The binder covers a surface of a Verrucomicrobiota nucleotidyltransferase where strands and loops meet a group of helices. The strands present aromatic, aliphatic and acidic side chains, while the helices contribute leucines and histidines. All complexes described here are models, and the binding outcomes drawn from them are predictions rather than measurements.

The target sequence is: MSGLRNVEEAAALLAAIAQAAEKRGLPFLLIGGLAVVEHGYGRTTDDMDLMIRRADQAAWIELFAALNYRPWQDGGSFMQFELATGKGTPLDIMLIGDETFSQLHAGAVRRTVLGVEVPLPNLSHLLALKFHAIRHTRGSRGMKDMGDVASLIEVNHVDVTTPEFRELCDKYGTAELYDYCQRNYGGKN

The starting binder, a three-helix minibinder of 66 residues, is: MSEEEEKREARRLLKAVEFASFIPFLDDEDKRFLRNYLEKEIEEVSDPELREEMREYARSLFEDER

Folding the sequences together gives this model.
């Protein structure tokens, strides 16, 4: 019932951010739940996550302030913002160094999210993030990340039998993850 | 502590965990920022069993990284 209004507000926010960022020459990546949804995995998310250069932090704070967003957490690794005057989409902003940002941004794909064209991590980078989370996560959280991986494989028709997929699992994931993927997707992509 | 303040603390910790998925791409400086933040938030967890589980999680994340 309230989801339609929040979606419209999130779309307006993303459009405003993308327009202001382009005008100011501030690159970013859309990450987190919205990036997962855009790769064809259908789950809901209730916040907006961006990745920016650490060196651009002050300029981004000014950009968000112009949108009436104020930080309530700035712990050095990431910032969390909220709308100053009412309910809005929570904004969580990851700060990273130039080299990491350039690596991820160079591989990024541009997709239409909430009606706005934005850059987001490519499928290989997204799988690597999920594999790493699975490597270090236990219990129900691990099951959720496995579900995300399964959906990404199915929707994007990932060929799990390639040497490249094995290398991705070796580098970021686990042998158990690789074996699971072989059993469930090794004959049908 | 109010229930809403506990929810904010949980939200800070959960986001740090979510962003930890990026560790394989982070340089040493960014890992240090994330590690310091995550360890600080873990020590504020009031449930001792959860706090210890989160300490082991954080150790695992950074054990083989520089």
């Amino acid at each position: 019932m309230s989801g339609l209004r929040n979606v419209e507000e999130a779309a307006a926010l993303l459009a405003a951010i993308a327009q202001a960022a382009e005008k100011r020459g501030l690159p970013f990546l859309l990450i987190g739940g919205l990036a997962v949804v855009e790769h064809g995995y259908g789950r809901t998310t209730d916040d907006m996550d961006l990745m920016i250069r650490r060196a651009d932090q002050a300029a981004w704070i000014e950009l968000f302030a112009a949108l009436n967003y104020r930080p309530w957490q700035d712990g050095g690794s990431f910032m969390q913002f909220e709308l100053a005057t009412g309910k809005g989409t929570p904004l969580d902003i990851m700060l990273i160094g130039d080299e990491t940002f350039s690596q991820l941004h160079a591989g990024a794909v541009r997709r239409t999210v909430l009606g706005v064209e934005v850059p987001l991590p490519n499928l290989s980078h997204l799988l690597a993030l999920k594999f790493h989370a699975i490597r270090h996560t236990r219990g129900s959280r691990g099951m959720k990340d496995m579900g995300d991986v399964a959906s990404l494989i199915e929707v994007n028709h990932v060929d799990v039998t390639t040497p490249e997929f094995r290398e991705l699992c070796d580098k970021y994931g686990t042998a158990e993850l690789y074996d699971y993927c072989q059993r469930n997707y090794g004959g049908k992509n | 502590m109010s229930e809403e303040e506990e929810k904010r603390e949980a939200r800070r910790l959960l986001k740090a965990v979510e962003f930890a998925s990026f560790i394989p791409f982070l340089d040493d400086e960014d890992k240090r920022f994330l590690r310091n933040y995550l360890e600080k938030e873990i020590e504020e967890v009031s449930d001792p069993e959860l706090r210890e589980e989160m300490r082991e999680y954080a150790r695992s994340l950074f054990e083989d990284e520089r």

Each design adds mutations to the best design so far and is compared with it. Mutations always refer to the binder.

R12N+E18F is predicted to weaken binding. In the first helix, Arg12 rests against the target's Trp72 and Gln73, whereas Asn12 keeps Trp72, leaves Gln73 and hydrogen-bonds to Gln80. Phe18 removes a like-charge pairing with the target's Asp49 and touches Gly32. However, the binder's Ala16 and Phe19 both lose packing, which may outweigh that relief. Neither mutation can be blamed individually.

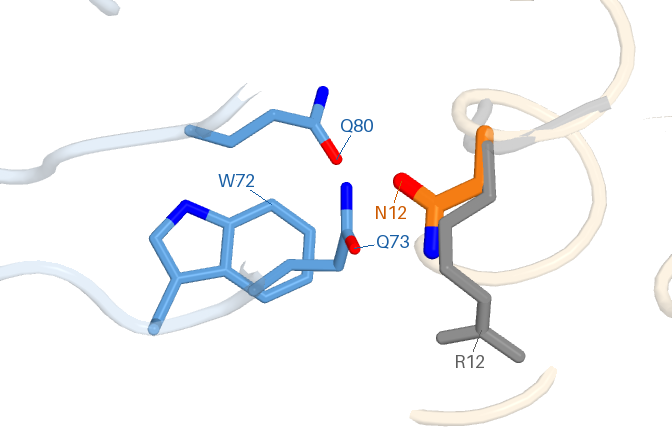
R12N beside the target's Trp72, Gln73 and Gln80, with the old side chain in gray, the new one in orange and target residues in blue. In every panel, a dashed line is a polar contact in that particular model; the text goes by what most predictions agree on, which may be fewer bonds.

Bearing L34F, the binder is expected to bind with about the same strength. The larger side chain in the second helix still meets the target's Ser77 and also reaches Met94. Elsewhere, the binder's Phe25 gains contact with Tyr172 while Arg11 loses its salt bridge to Asp92. The ring seems to fit without offering a net benefit.

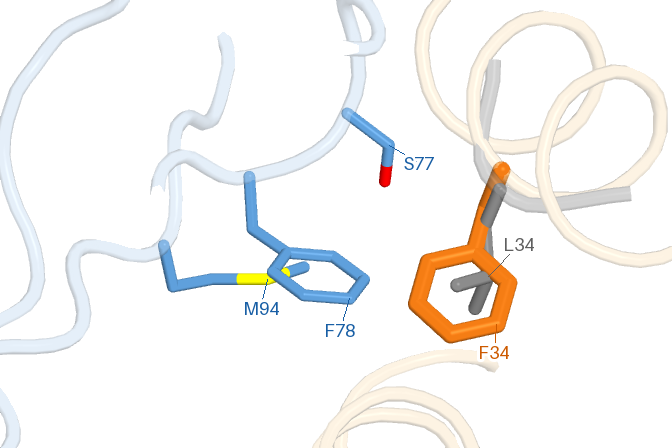
L34F with the target's Ser77, Phe78 and Met94.

K15L+A16E is computed to be strongly affinity-reducing, and no reliable bound arrangement emerges. In the starting design, Lys15 forms salt bridges with the target's Asp47, Asp49 and Asp92, and Ala16 lies against Phe78. Leucine cannot compensate that acidic cluster, and glutamate brings bulk and further negative charge nearby. Either could be responsible, but there are no dependable new contacts to examine.

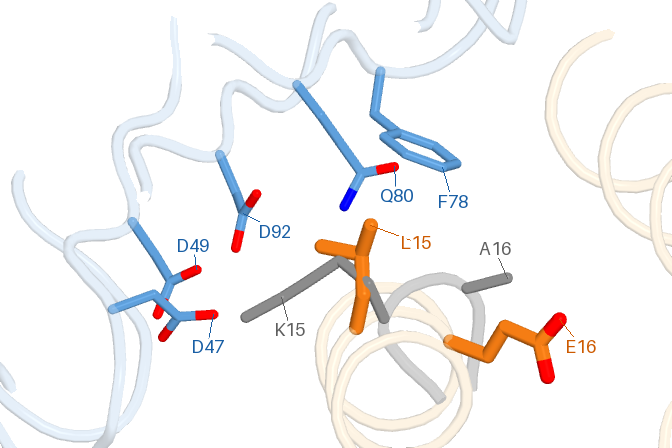
K15L+A16E with the target's Asp47, Asp49, Phe78, Gln80 and Asp92.

Swap in Y37N and the model gives a stronger binder. Tyr37, in the second helix, hydrogen-bonds to the target's Gln73 and lies against Gly75 and Phe78. Asn37 gives up Gln73, retains the other packing and hydrogen-bonds to Ser77. A compact polar side chain may suit this glycine-rich loop better, even though the binder's Arg11 and Phe19 lose contact with Asp92. Y37N is carried forward.

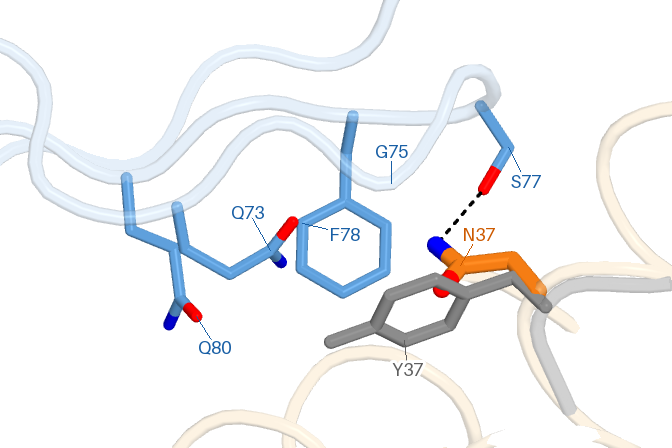
Y37N among the target's Gln73, Gly75, Ser77, Phe78 and Gln80.

Against the best design so far, F33D likely loses on binding. Phe33, also in the second helix, spans the target's Arg54, Gly76 and Ser77, whereas Asp33 makes only a salt bridge to Arg54. The binder's Asp30 already pairs with that arginine, so another acid probably adds too little to replace the ring's coverage.

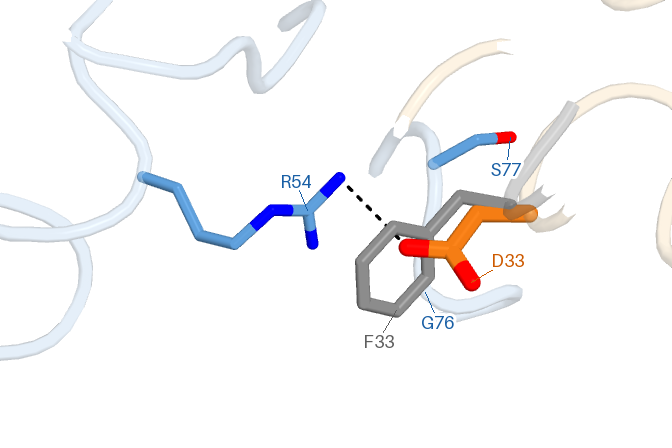
F33D facing the target's Arg54, Gly76 and Ser77.

R11V+D27S has essentially no predicted effect on binding. Arg11 by now only packs against the target's Trp72, and valine preserves that contact. In the loop after the first helix, Asp27 grazes the target's Thr100, while Ser27 makes a backbone hydrogen bond to it. Both changes appear tolerated, although opposing effects could cancel. The pair is not retained.

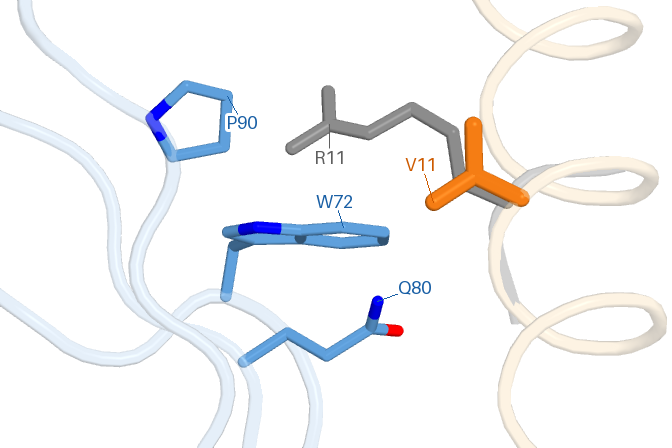
R11V near the target's Trp72, Gln80 and Pro90.

With S21A, the binder's modelled strength is about unchanged. Serine and alanine both sit against the target's Leu129 from the first helix, suggesting that a small side chain suffices and the hydroxyl contributes little.

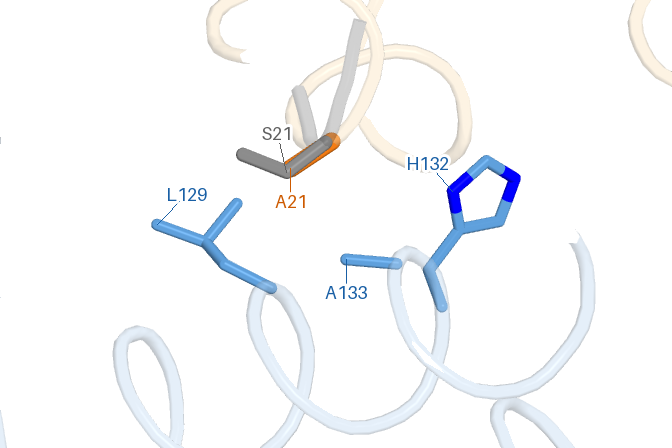
S21A beside the target's Leu129, His132 and Ala133.

L34F+Y57F is predicted to be affinity-reducing. Phe34 keeps the target's Ser77, and Phe57 in the third helix keeps His136. The losses lie elsewhere, as the binder's Ile23, Phe33 and Asn37 part from His132, Ser77 and Phe78, respectively. Because L34F alone was neutral, suspicion falls on removing the tyrosine hydroxyl, although that earlier comparison preceded Y37N.

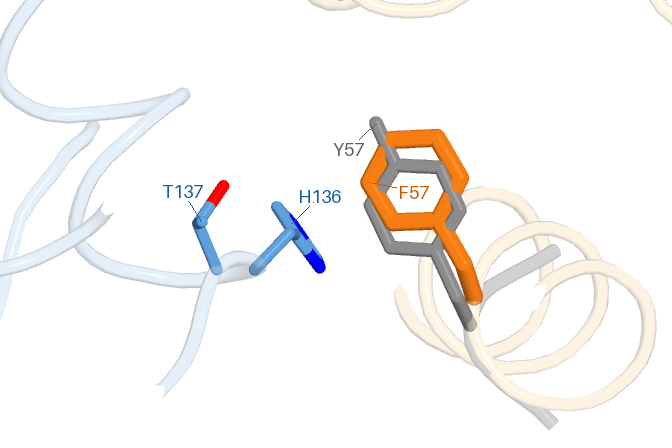
Y57F near the target's His136 and Thr137.

Introduce F33D+Y57F and the result is a far weaker binder in the model. Asp33 again trades packing on the target's loop for a salt bridge to Arg54, and the binder's Ser21 loses Leu129. The drop exceeds that of F33D alone in the same background, implying an added cost from Y57F. Since Phe57 still meets the target's His136, its own contacts do not explain this.

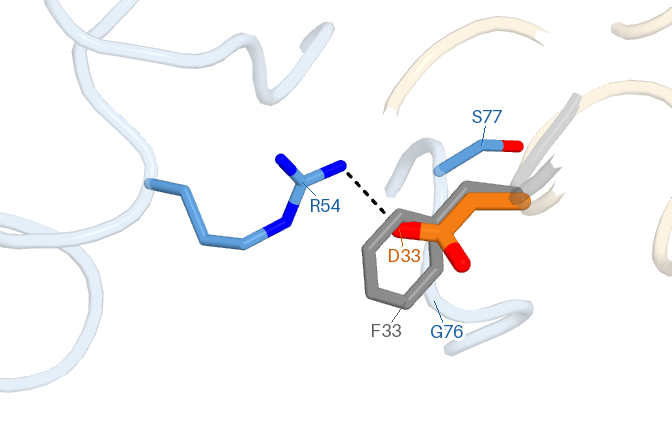
F33D with the target's Arg54, Gly76 and Ser77.

E63P likely ties with the best design so far. Neither residue makes a lasting contact with the target. Proline usually disrupts helices, but so close to the end of the third helix it probably has little to disturb.

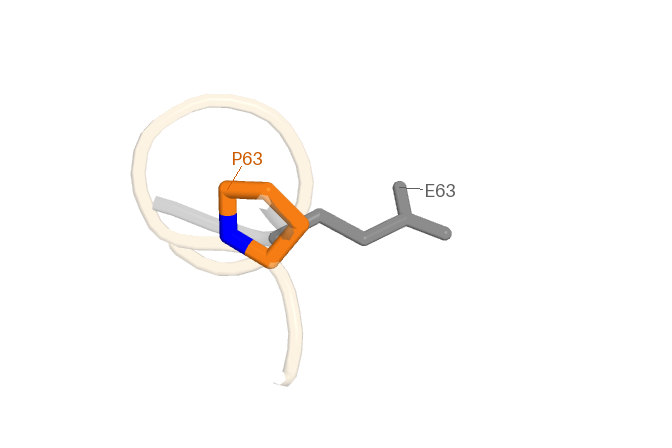
E63P, with no target residue near enough to be drawn.

I23A weakens predicted binding. Ile23, near the end of the first helix, packs against the target's His132, which alanine scarcely reaches. The binder's Ser21 also loses Leu129. A new hydrogen bond from the binder's Glu65 to His132 apparently cannot replace the lost nonpolar contact.

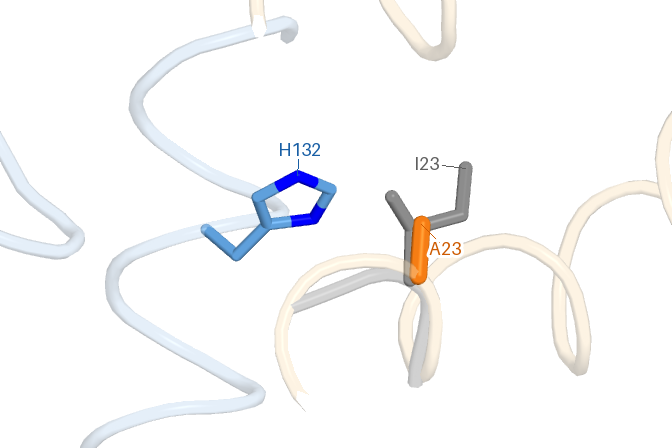
I23A opposite the target's His132.

Carrying L26I, the binder is expected to bind much less strongly. Leu26, in the loop, only brushes the target's Met94, Ile96 and Thr100, and isoleucine actually packs more closely on Ile96 and Thr100. However, the neighbouring Phe25 loses its backbone hydrogen bond to Thr100. Branching next to the backbone may distort the loop at a cost that extra packing cannot repay.

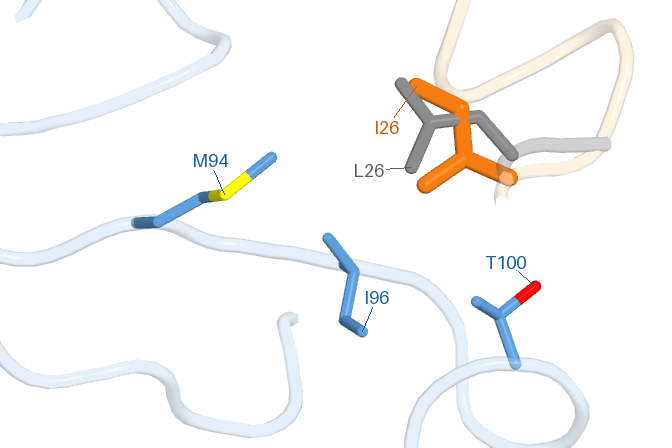
L26I with the target's Met94, Ile96 and Thr100.

F22L is modelled as strongly affinity-reducing. From the first helix, Phe22 fills a hydrophobic pocket formed by the target's Ile31, Met51, Met94, Leu104 and Leu129. Leucine no longer reaches Ile31 or Leu104, so the pocket is probably left underfilled despite the similar chemistry.

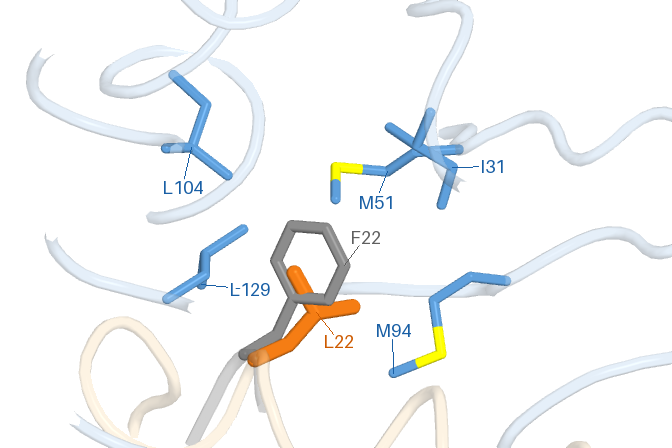
F22L amid the target's Ile31, Met51, Met94, Leu104 and Leu129.

Swap in D27S+E41I and the binder ends up stronger by prediction. Ser27, like the aspartate before it, only skims the target's Thr100. In the second helix, Glu41 has no persistent partner, but Ile41 packs on the target's Phe78, which Asn37 relinquishes. The binder's Arg11 also gains Pro90, and Phe19 recovers Asp92. Covering an aromatic ring with a nonpolar side chain is a plausible source of the gain, especially as D27S was part of a neutral pair earlier, but E41I is not tested alone. Both mutations are carried forward.

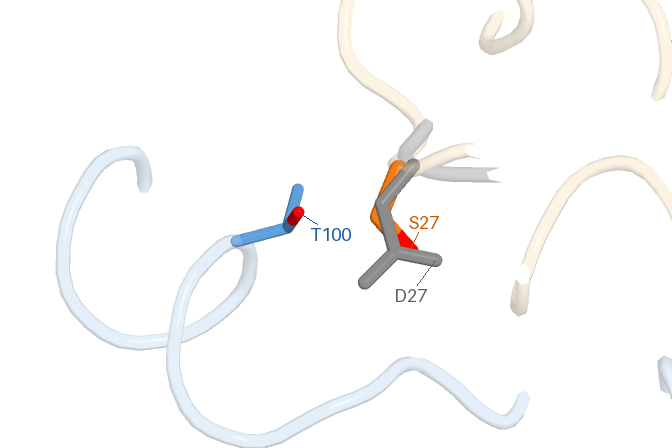
D27S beside the target's Thr100.

Compared with this new best design, R12L+Y57F likely loses on binding. Leu12 keeps the target's Gln73 but exchanges Trp72 for Phe78, and the binder's Arg11 also leaves Trp72. Phe57 now makes only marginal contact with His136. Uncovering the tryptophan and loosening the third helix could each contribute.

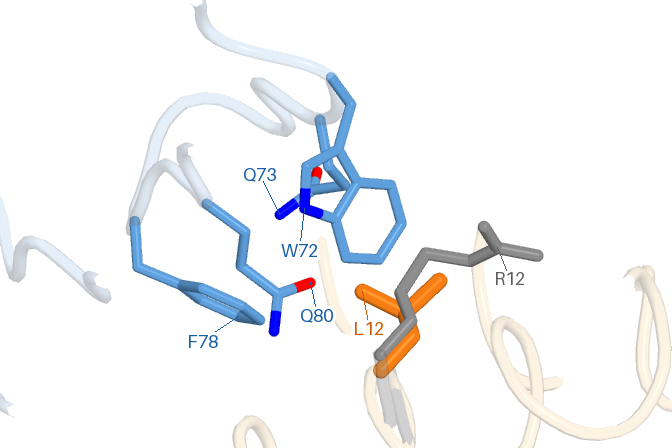
R12L near the target's Trp72, Gln73, Phe78 and Gln80.

L26F leaves predicted binding about the same. The ring keeps the target's Ile96 and adds Met94, and the binder's Ser27 and Asp30 gain hydrogen bonds to Thr100, while Phe25 loses Leu129. These shifts may balance. Phenylalanine, like leucine, does not branch next to the backbone, which supports shape rather than bulk as the difficulty with isoleucine.

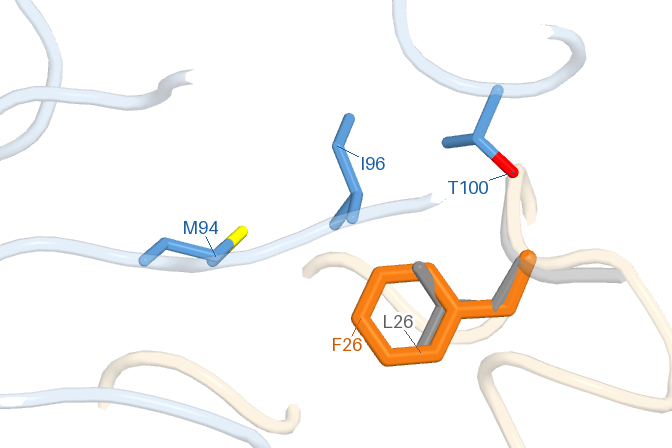
L26F with the target's Met94, Ile96 and Thr100.

The best design overall is D27S+Y37N+E41I, which has a confidently modelled interface and is predicted to bind better than the starting design.

Its sequence is: MSEEEEKREARRLLKAVEFASFIPFLSDEDKRFLRNNLEKIIEEVSDPELREEMREYARSLFEDER

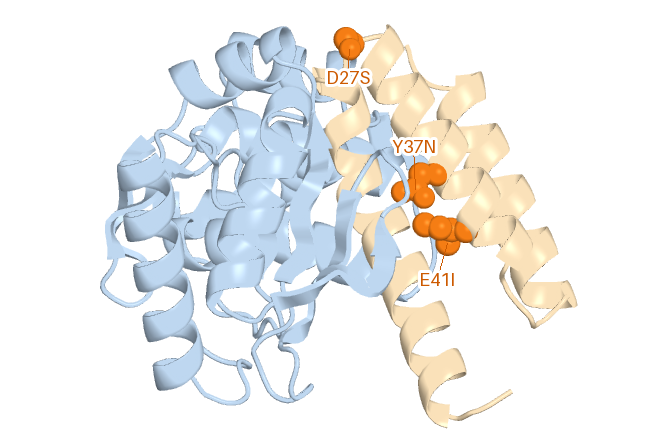
The final complex, with the target in pale blue, the binder in pale orange and the side chains changed by D27S+Y37N+E41I as orange spheres.

For this target, the predictions favor a binder with a full aromatic ring at position 22 to fill the hydrophobic pocket, a substantial nonpolar side chain at 23 against the target's His132, and a ring at 33 across Arg54 and the adjoining loop. Binder residues Phe19, Pro24, Phe25 and Asp30 also carry the modelled interface, although they are not varied. Position 37 does better with asparagine bonding to the target's Ser77, and position 41 probably benefits from nonpolar contact with Phe78. On evidence from paired mutations, it is prudent to keep Lys15 facing the target's aspartates, a small residue at 16, Arg12 against Trp72 and Tyr57 against His136. Positions 21 and 63, and probably 11, 27 and 34, allow some freedom. The models argue against shrinking the hydrophobic anchors, trading broad packing for a lone salt bridge, or placing isoleucine at position 26, where leucine or phenylalanine appears to fit without upsetting the loop.